# Reading a minibinder's interface with a bacterial HPt domain

The starting design is a 68-residue minibinder that lays two helices against its target, a bacterial HPt domain-containing protein.

Starting design: SAVSFGGMTEEELRELLRELREAGEEFVADGLEAIARIKREGVSEAEVRKVERSFNFLVRLVARVLAQ

Target: MITIEKLNSFGADTTDGLERCFGNESLYLKLVTTIPEDSTFERLNQKIAEKNLDGAFEAAHALKGVLGNLSLTPLYEIAVEITELLRNRTQMDYSELLAKFFAKKDELGKLCAE

Folding the sequences together gives this model.
Amino acid sequence: MITIEKLNSFGADTTDGLERCFGNESLYLKLVTTIPEDSTFERLNQKIAEKNLDGAFEAAHALKGVLGNLSLTPLYEIAVEITELLRNRTQMDYSELLAKFFAKKDELGKLCAE
Amino acid sequence: SAVSFGGMTEEELRELLRELREAGEEFVADGLEAIARIKREGVSEAEVRKVERSFNFLVRLVARVLAQ
């Protein structure tokens, strides 16, 4: 079960996240728990594998939006990097960035499952 | 879908959806009130827009979660 304390240890800016939710801690925590299961992570991975950089950008940009509005800073920063590379349709090997992104997402998932 | 969601019974799923819907309605009410308050307090238009954008995004996120 996720808590504000666990999210702080993860590196989330929970002061900002709670402020965006107008102090509704229960709602903030419930929304955060939806992130590890968000199918958009898998869609990003699939679009990259297909070399569909337009679709990959759309997925990365969507994740950046959600992660930013929930103040999940460690994930948000990686999403920004991926999004900007894809905005420019940069031809590169994304596997290291994606591995870092998914590892951090899975870390959050483990905290939510505790 | 007619199939159970994530191993939950239909009754458990309906209860979760009721709780999420109630929390979402409360969030909408609280957000509209907070936005009205900061406008009355003379918070800059730029800051009001930031709050409004974040609020609108989170309303849509809640709605998306409820639609699943």
């Amino acid at each position: 079960m996720i808590t504000i304390e666990k999210l702080n240890s993860f590196g989330a800016d929970t002061t900002d996240g709670l402020e965006r939710c107008f102090g509704n801690e229960s709602l903030y925590l419930k929304l955060v728990t939806t992130i590890p299961e968000d199918s958009t992570f898998e869609r990003l991975n699939q679009k990259i594998a297909e070399k569909n950089l337009d679709g990959a950008f759309e997925a990365a940009h969507a994740l950046k939006g959600v992660l930013g509005n929930l103040s999940l800073t460690p994930l948000y920063e990686i999403a920004v990097e991926i999004t900007e590379l894809l905005r420019n349709r940069t031809q590169m090997d994304y596997s290291e960035l994606l591995a870092k992104f998914f590892a951090k997402k899975d870390e959050l998932g483990k905290l939510c499952a505790e | 879908s007619a199939v159970s969601f994530g191993g939950m019974t239909e009754e458990e799923l309906r209860e979760l959806l009721r709780e999420l819907r109630e929390a979402g309605e409360e969030f909408v009410a609280d957000g509209l009130e907070a936005i009205a308050r900061i406008k009355r307090e003379g918070v800059s238009e730029a800051e009001v827009r930031k709050v409004e954008r974040s609020f609108n995004f989170l309303v849509r996120l809640v709605a998306r979660v409820l639609a699943q």

On the binder's first helix, Leu20, Ala23 and Phe27 cover a patch formed by target Cys21, Phe22, Leu27 and Lys30. On the second, Ser54 hydrogen-bonds to target Arg20 and Asn69, Phe57 lies across target Gly65, Val66 and Asn69, and Arg64 forms a salt bridge with target Asp38.

All structures and effects described here are computed, not measured. Each variant is compared with the current lead, initially the starting design. Residues belong to the binder unless marked as the target's.

## Around target Phe22

Problem: Should F55V+L58H+V65S be considered a gain-of-binding variant?

Solution: No, it is predicted to lose binding heavily. In the current lead, Phe55 meets target Phe22, Leu58 meets target Arg20 and Asn69, and Val65 meets target Thr34. The variant cannot be placed reliably. Shrinking these hydrophobic side chains or making them polar probably undermines the second helix's fit, though no single mutation can be blamed.

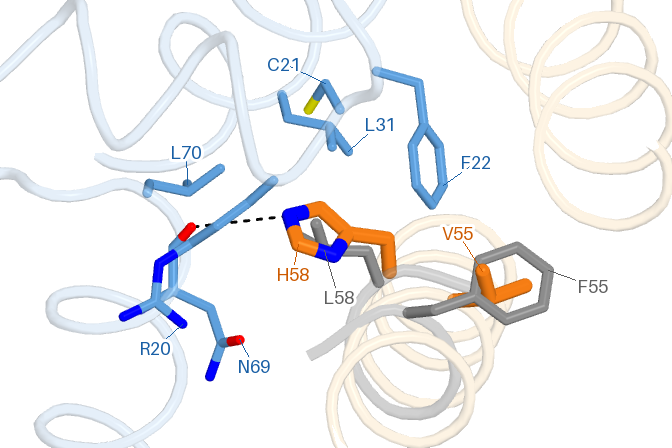
L58H and F55V near target Arg20, Phe22 and Asn69, with old side chains gray, new ones orange and target residues blue. In every panel, a dashed line is a polar contact in that particular model; only those that persist from model to model count as bonds in the text.

Problem: Is A34I harmful or helpful?

Solution: Very harmful, according to the prediction. Ala34 rests against target Phe22, and with isoleucine no dependable binding arrangement emerges. A side chain that branches so near the backbone may fit badly here.

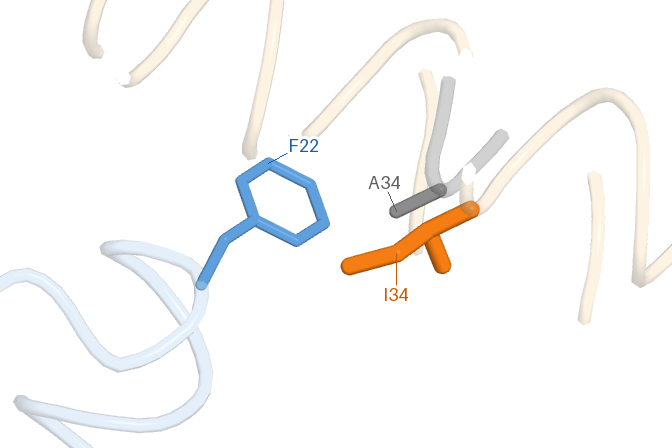
A34I beside target Phe22.

Problem: True or false: compared with the current lead, S4N+A34H+V62I changes binding very little.

Solution: False; predicted binding improves, and this variant becomes the current lead. His34 keeps the contact with target Phe22, which Asp30 now joins, so position 34 evidently has room for a flat ring. Ile62 touches target Leu27 and Leu31 as valine does, while position 4 has no consistent contact before or after. The gain belongs to the mutations as a group.

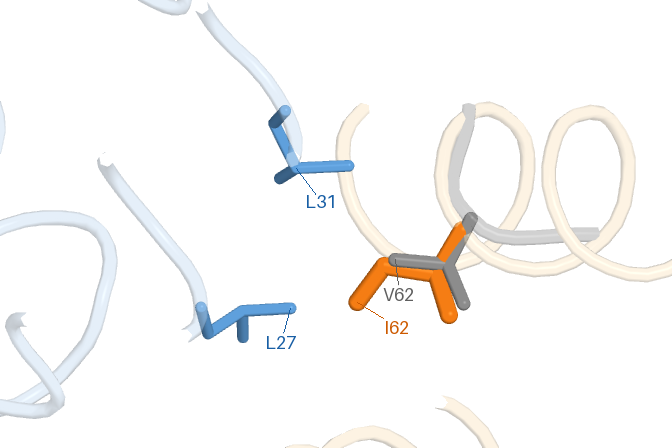
V62I beside target Leu27 and Leu31.

## The second helix and its neighbors

Problem: Is L20V+H34Y+L61Y worth pursuing for binding?

Solution: Not for binding, which is predicted to stay about level, so the current lead stands. Val20 only grazes target Lys30, where leucine rests firmly, and Tyr34 retains target Phe22. Tyr61 trades contact with target Leu70 for a hydrogen bond to target Thr34. Gains and losses may be cancelling.

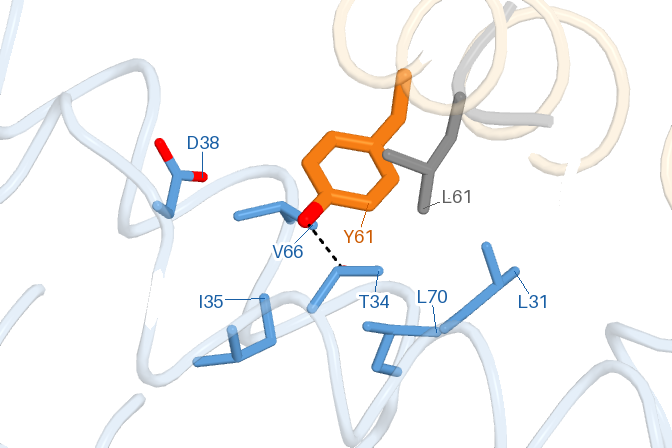
L61Y, one of this variant's mutations, among target Leu31, Thr34, Val66 and Leu70.

Problem: Is L61Y alone better, worse or the same as the current lead?

Solution: Better, as modelled, and it is carried forward. Tyr61 keeps leucine's contacts with target Leu31 and Val66, gives up target Leu70 and hydrogen-bonds to target Thr34. Its broad ring may fill this site more fully. The result suggests that L20V, H34Y or both offset its benefit in the previous variant.

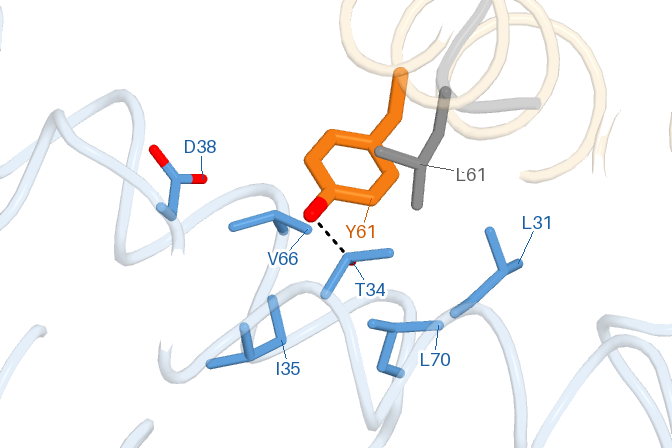
L61Y among target Leu31, Thr34, Val66 and Leu70.

Problem: Does F5V+V51K+L58D leave binding unchanged?

Solution: No, predicted binding falls sharply. Beforehand, Phe5 lies against target Glu37, Val51 skims target Phe22, and Leu58 contacts target Arg20 and Asn69. Afterward, the binder's placement is uncertain. Burying a charge at position 58 could be costly, but the other mutations may contribute.

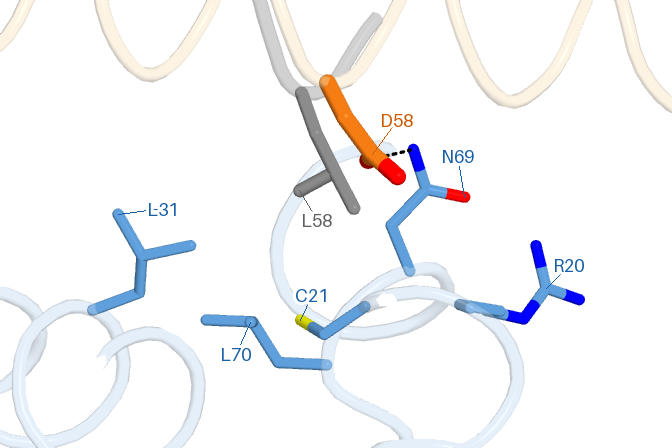
L58D near target Arg20, Cys21 and Asn69.

## The first helix along target Lys30 and Leu27

Problem: Should E19D be considered a gain-of-binding variant?

Solution: No, its computed effect is neutral, and Glu19 stays. The shorter aspartate still touches target Lys30 but loses glutamate's salt bridge to it. A polar neighbor may be enough for this lysine.

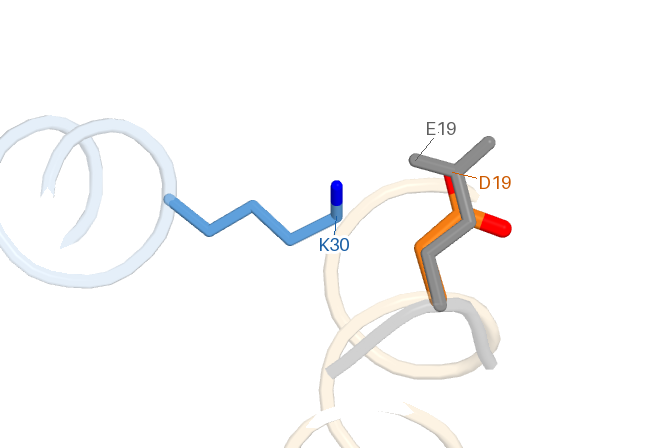
E19D beside target Lys30.

Problem: Is E19L harmful or helpful?

Solution: Harmful, the prediction suggests. Leucine cannot form the salt bridge and hardly reaches target Lys30, while Leu20 loses target Leu31. Given that aspartate is tolerated, the likely cost is the loss of a polar group beside the lysine's charge.

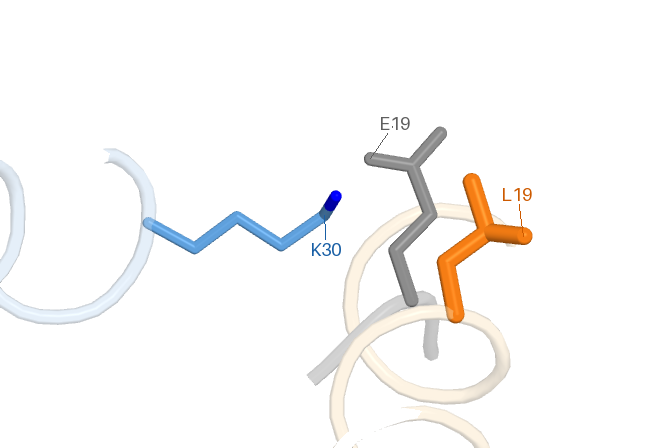
E19L beside target Lys30.

Problem: True or false: A23F makes little difference to binding.

Solution: False; modelled binding deteriorates. Phe23 keeps alanine's contact with target Leu27 and also reaches target Lys30. However, Glu19 no longer lies against that lysine, and Leu20 loses target Leu31, so the ring may be crowding its neighbors.

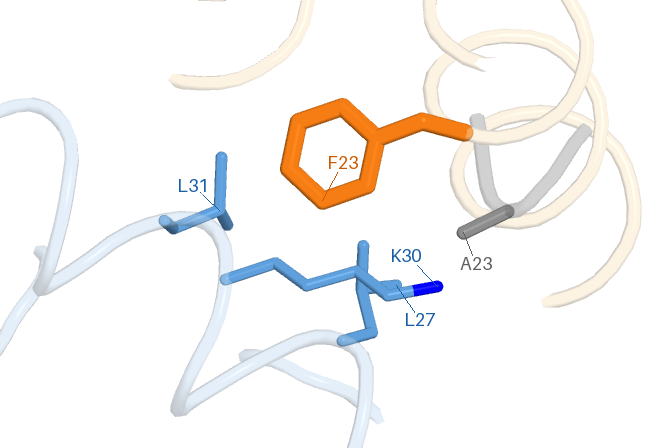
A23F near target Leu27, Lys30 and Leu31.

Problem: Is F27V worth pursuing for binding?

Solution: No, it is expected to bind far worse. Phe27 spans target Cys21, Phe22 and Leu27, whereas valine reaches only the last. Elsewhere, Ser54 loses its hydrogen bond to target Asn69, and Ala23 loses target Leu27. Leu58 picks up target Cys21 and Phe22, but apparently cannot replace the ring as an anchor.

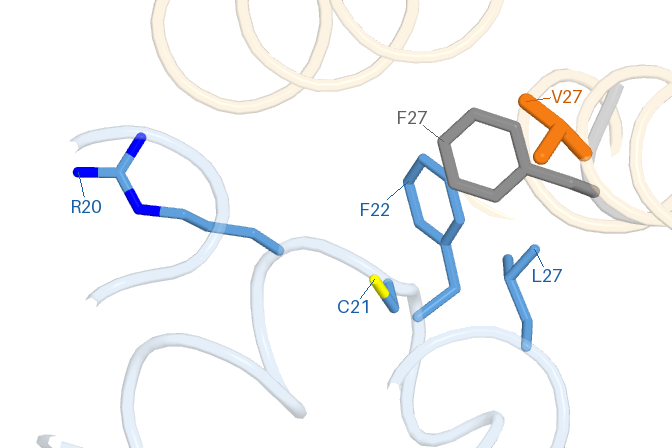
F27V near target Cys21, Phe22 and Leu27.

## Around target Thr34 and Glu37

Problem: Is Y61V better, worse or the same as the current lead?

Solution: Much worse, as computed. Valine retains target Val66 but loses both the contact with target Leu31 and the hydrogen bond to target Thr34. It is probably too short to bridge the site.

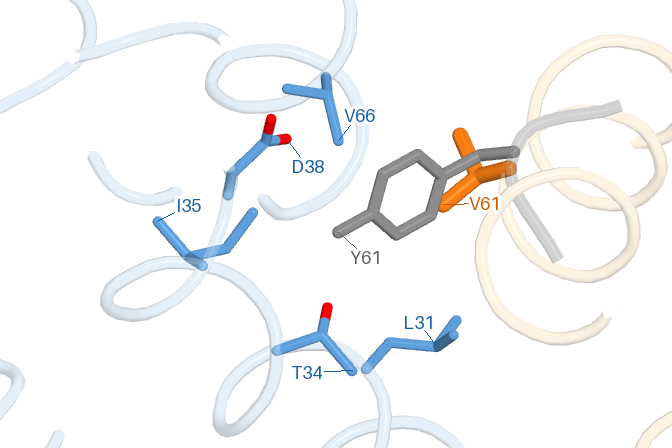
Y61V among target Leu31, Thr34 and Val66.

Problem: Does G6R leave binding unchanged?

Solution: Yes, predicted binding is essentially unchanged, and Gly6 stays. This loop glycine brushes target Glu37 and Ala113. Arginine settles against that glutamate without forming a salt bridge, which may be why the opposite charges bring no clear benefit.

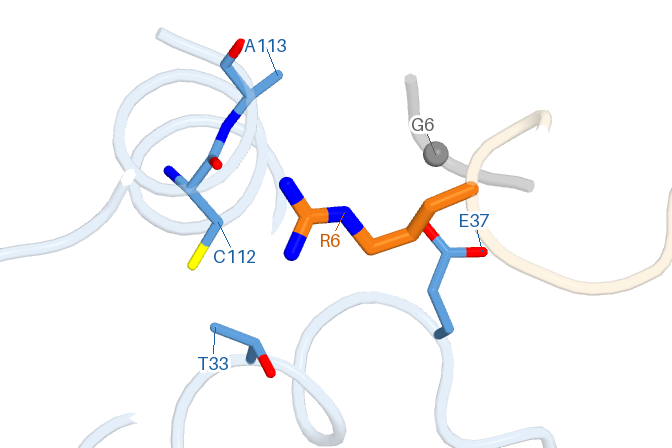
G6R near target Glu37 and Ala113.

Problem: Should L16F be considered a gain-of-binding variant?

Solution: Yes, it is predicted to gain binding and becomes the current lead. Phe16 keeps leucine's contact with target Lys30 and extends to target Thr34, which Phe5 now touches too. The rings plausibly cover the nonpolar parts of these target side chains, outweighing Leu20's lost contact with target Leu31.

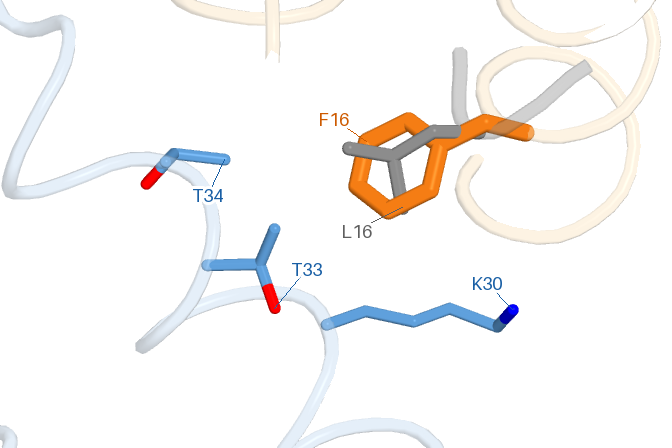
L16F near target Lys30, Thr33 and Thr34.

Problem: Is E19F+F27D+Y61F harmful or helpful?

Solution: Severely harmful in the prediction, and the binder shifts on the target. Phe19 gives up the salt bridge to target Lys30. Asp27 leaves target Cys21, Phe22 and Leu27 for glancing contacts with target Asn24 and Ser26. Phe61 loses the hydrogen bond to target Thr34 but sits among target Leu31, Ile35, Val66 and Leu70. Given the F27V result, replacing that ring with a charge is the likeliest cause, although it is not tested alone.

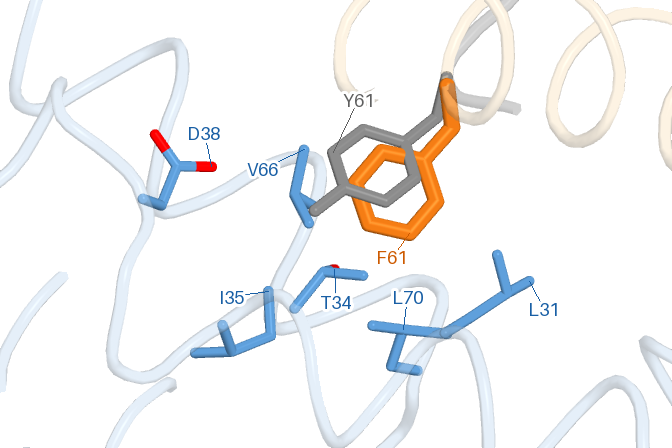
Y61F, one of this variant's mutations, among target Leu31, Ile35, Val66 and Leu70.

Problem: True or false: compared with the current lead, V3F changes binding very little.

Solution: False; computed binding improves, and the mutation is kept. Val3 has no lasting contact, whereas Phe3 lies against target Thr34 and Asp38. The backbones of Ser1 and Ala2 also gain hydrogen bonds to target Ser39. The ring seems to fasten the binder's N-terminal loop to the target.

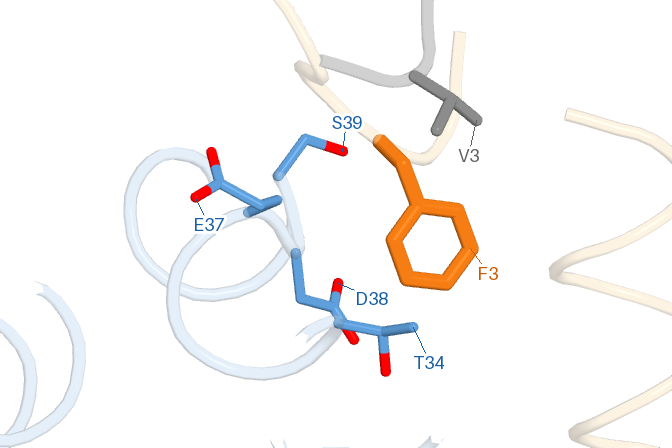
V3F near target Thr34, Asp38 and Ser39, with the old binder laid onto the new pose.

## Polar groups facing target Thr34 and Lys30

Problem: Is Y61F alone worth pursuing for binding?

Solution: Not for binding, which is modelled as about the same, so Tyr61 stays. Phenylalanine keeps target Leu31 and Val66 without the hydrogen bond to target Thr34. Taken with the leucine and valine results, this suggests that the ring matters more than the hydroxyl.

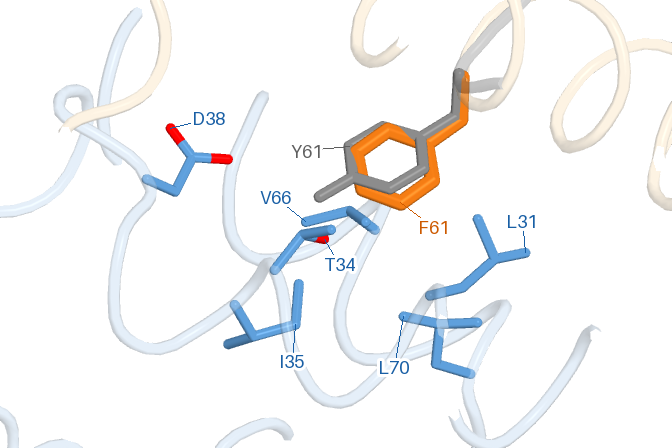
Y61F among target Leu31, Thr34 and Val66.

Problem: Is E19Q better, worse or the same as the current lead?

Solution: About the same, as predicted, and Glu19 is retained. Glutamine rests against target Lys30 and replaces the salt bridge with a hydrogen bond. Polarity appears to suffice here, even without a charge.

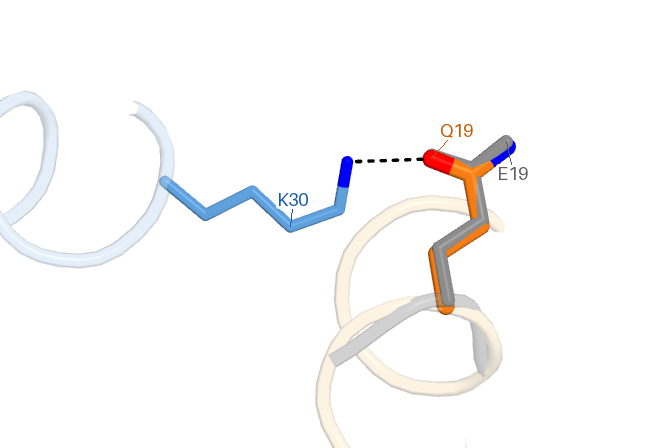
E19Q beside target Lys30.

## The whole interface

The highest-ranked design carries V3F+S4N+L16F+A34H+L61Y+V62I. Its interface is modelled with confidence, and it is predicted to bind far better than the starting design.

Final design: SAFNFGGMTEEELREFLRELREAGEEFVADGLEHIARIKREGVSEAEVRKVERSFNFLVRYIARVLAQ

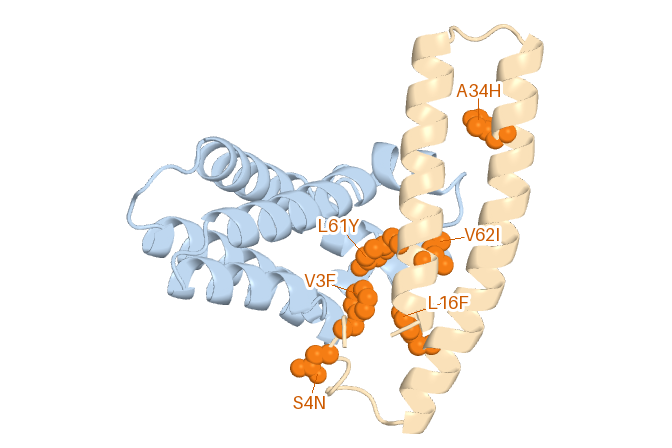
The final complex, with the target pale blue, the binder pale orange and side chains that differ from the start as orange spheres.

The predictions favor an interface carried by aromatic rings: Phe27 against target Cys21, Phe22 and Leu27, and tyrosine or phenylalanine at position 61 against target Leu31 and Val66. Phe3 and Phe16 extend it around target Thr34. They also favor a polar residue at 19 facing target Lys30 and a small one at 23. His34 and Ile62 are supported only as a group with Asn4, and the case for hydrophobic residues at 55, 58 and 65 likewise rests on combined mutations.

The changes to avoid, on these predictions, are shrinking the rings at 27 or 61, isoleucine at 34, a bulky ring at 23, leucine at 19 and, less certainly, a charge at 27 or 58.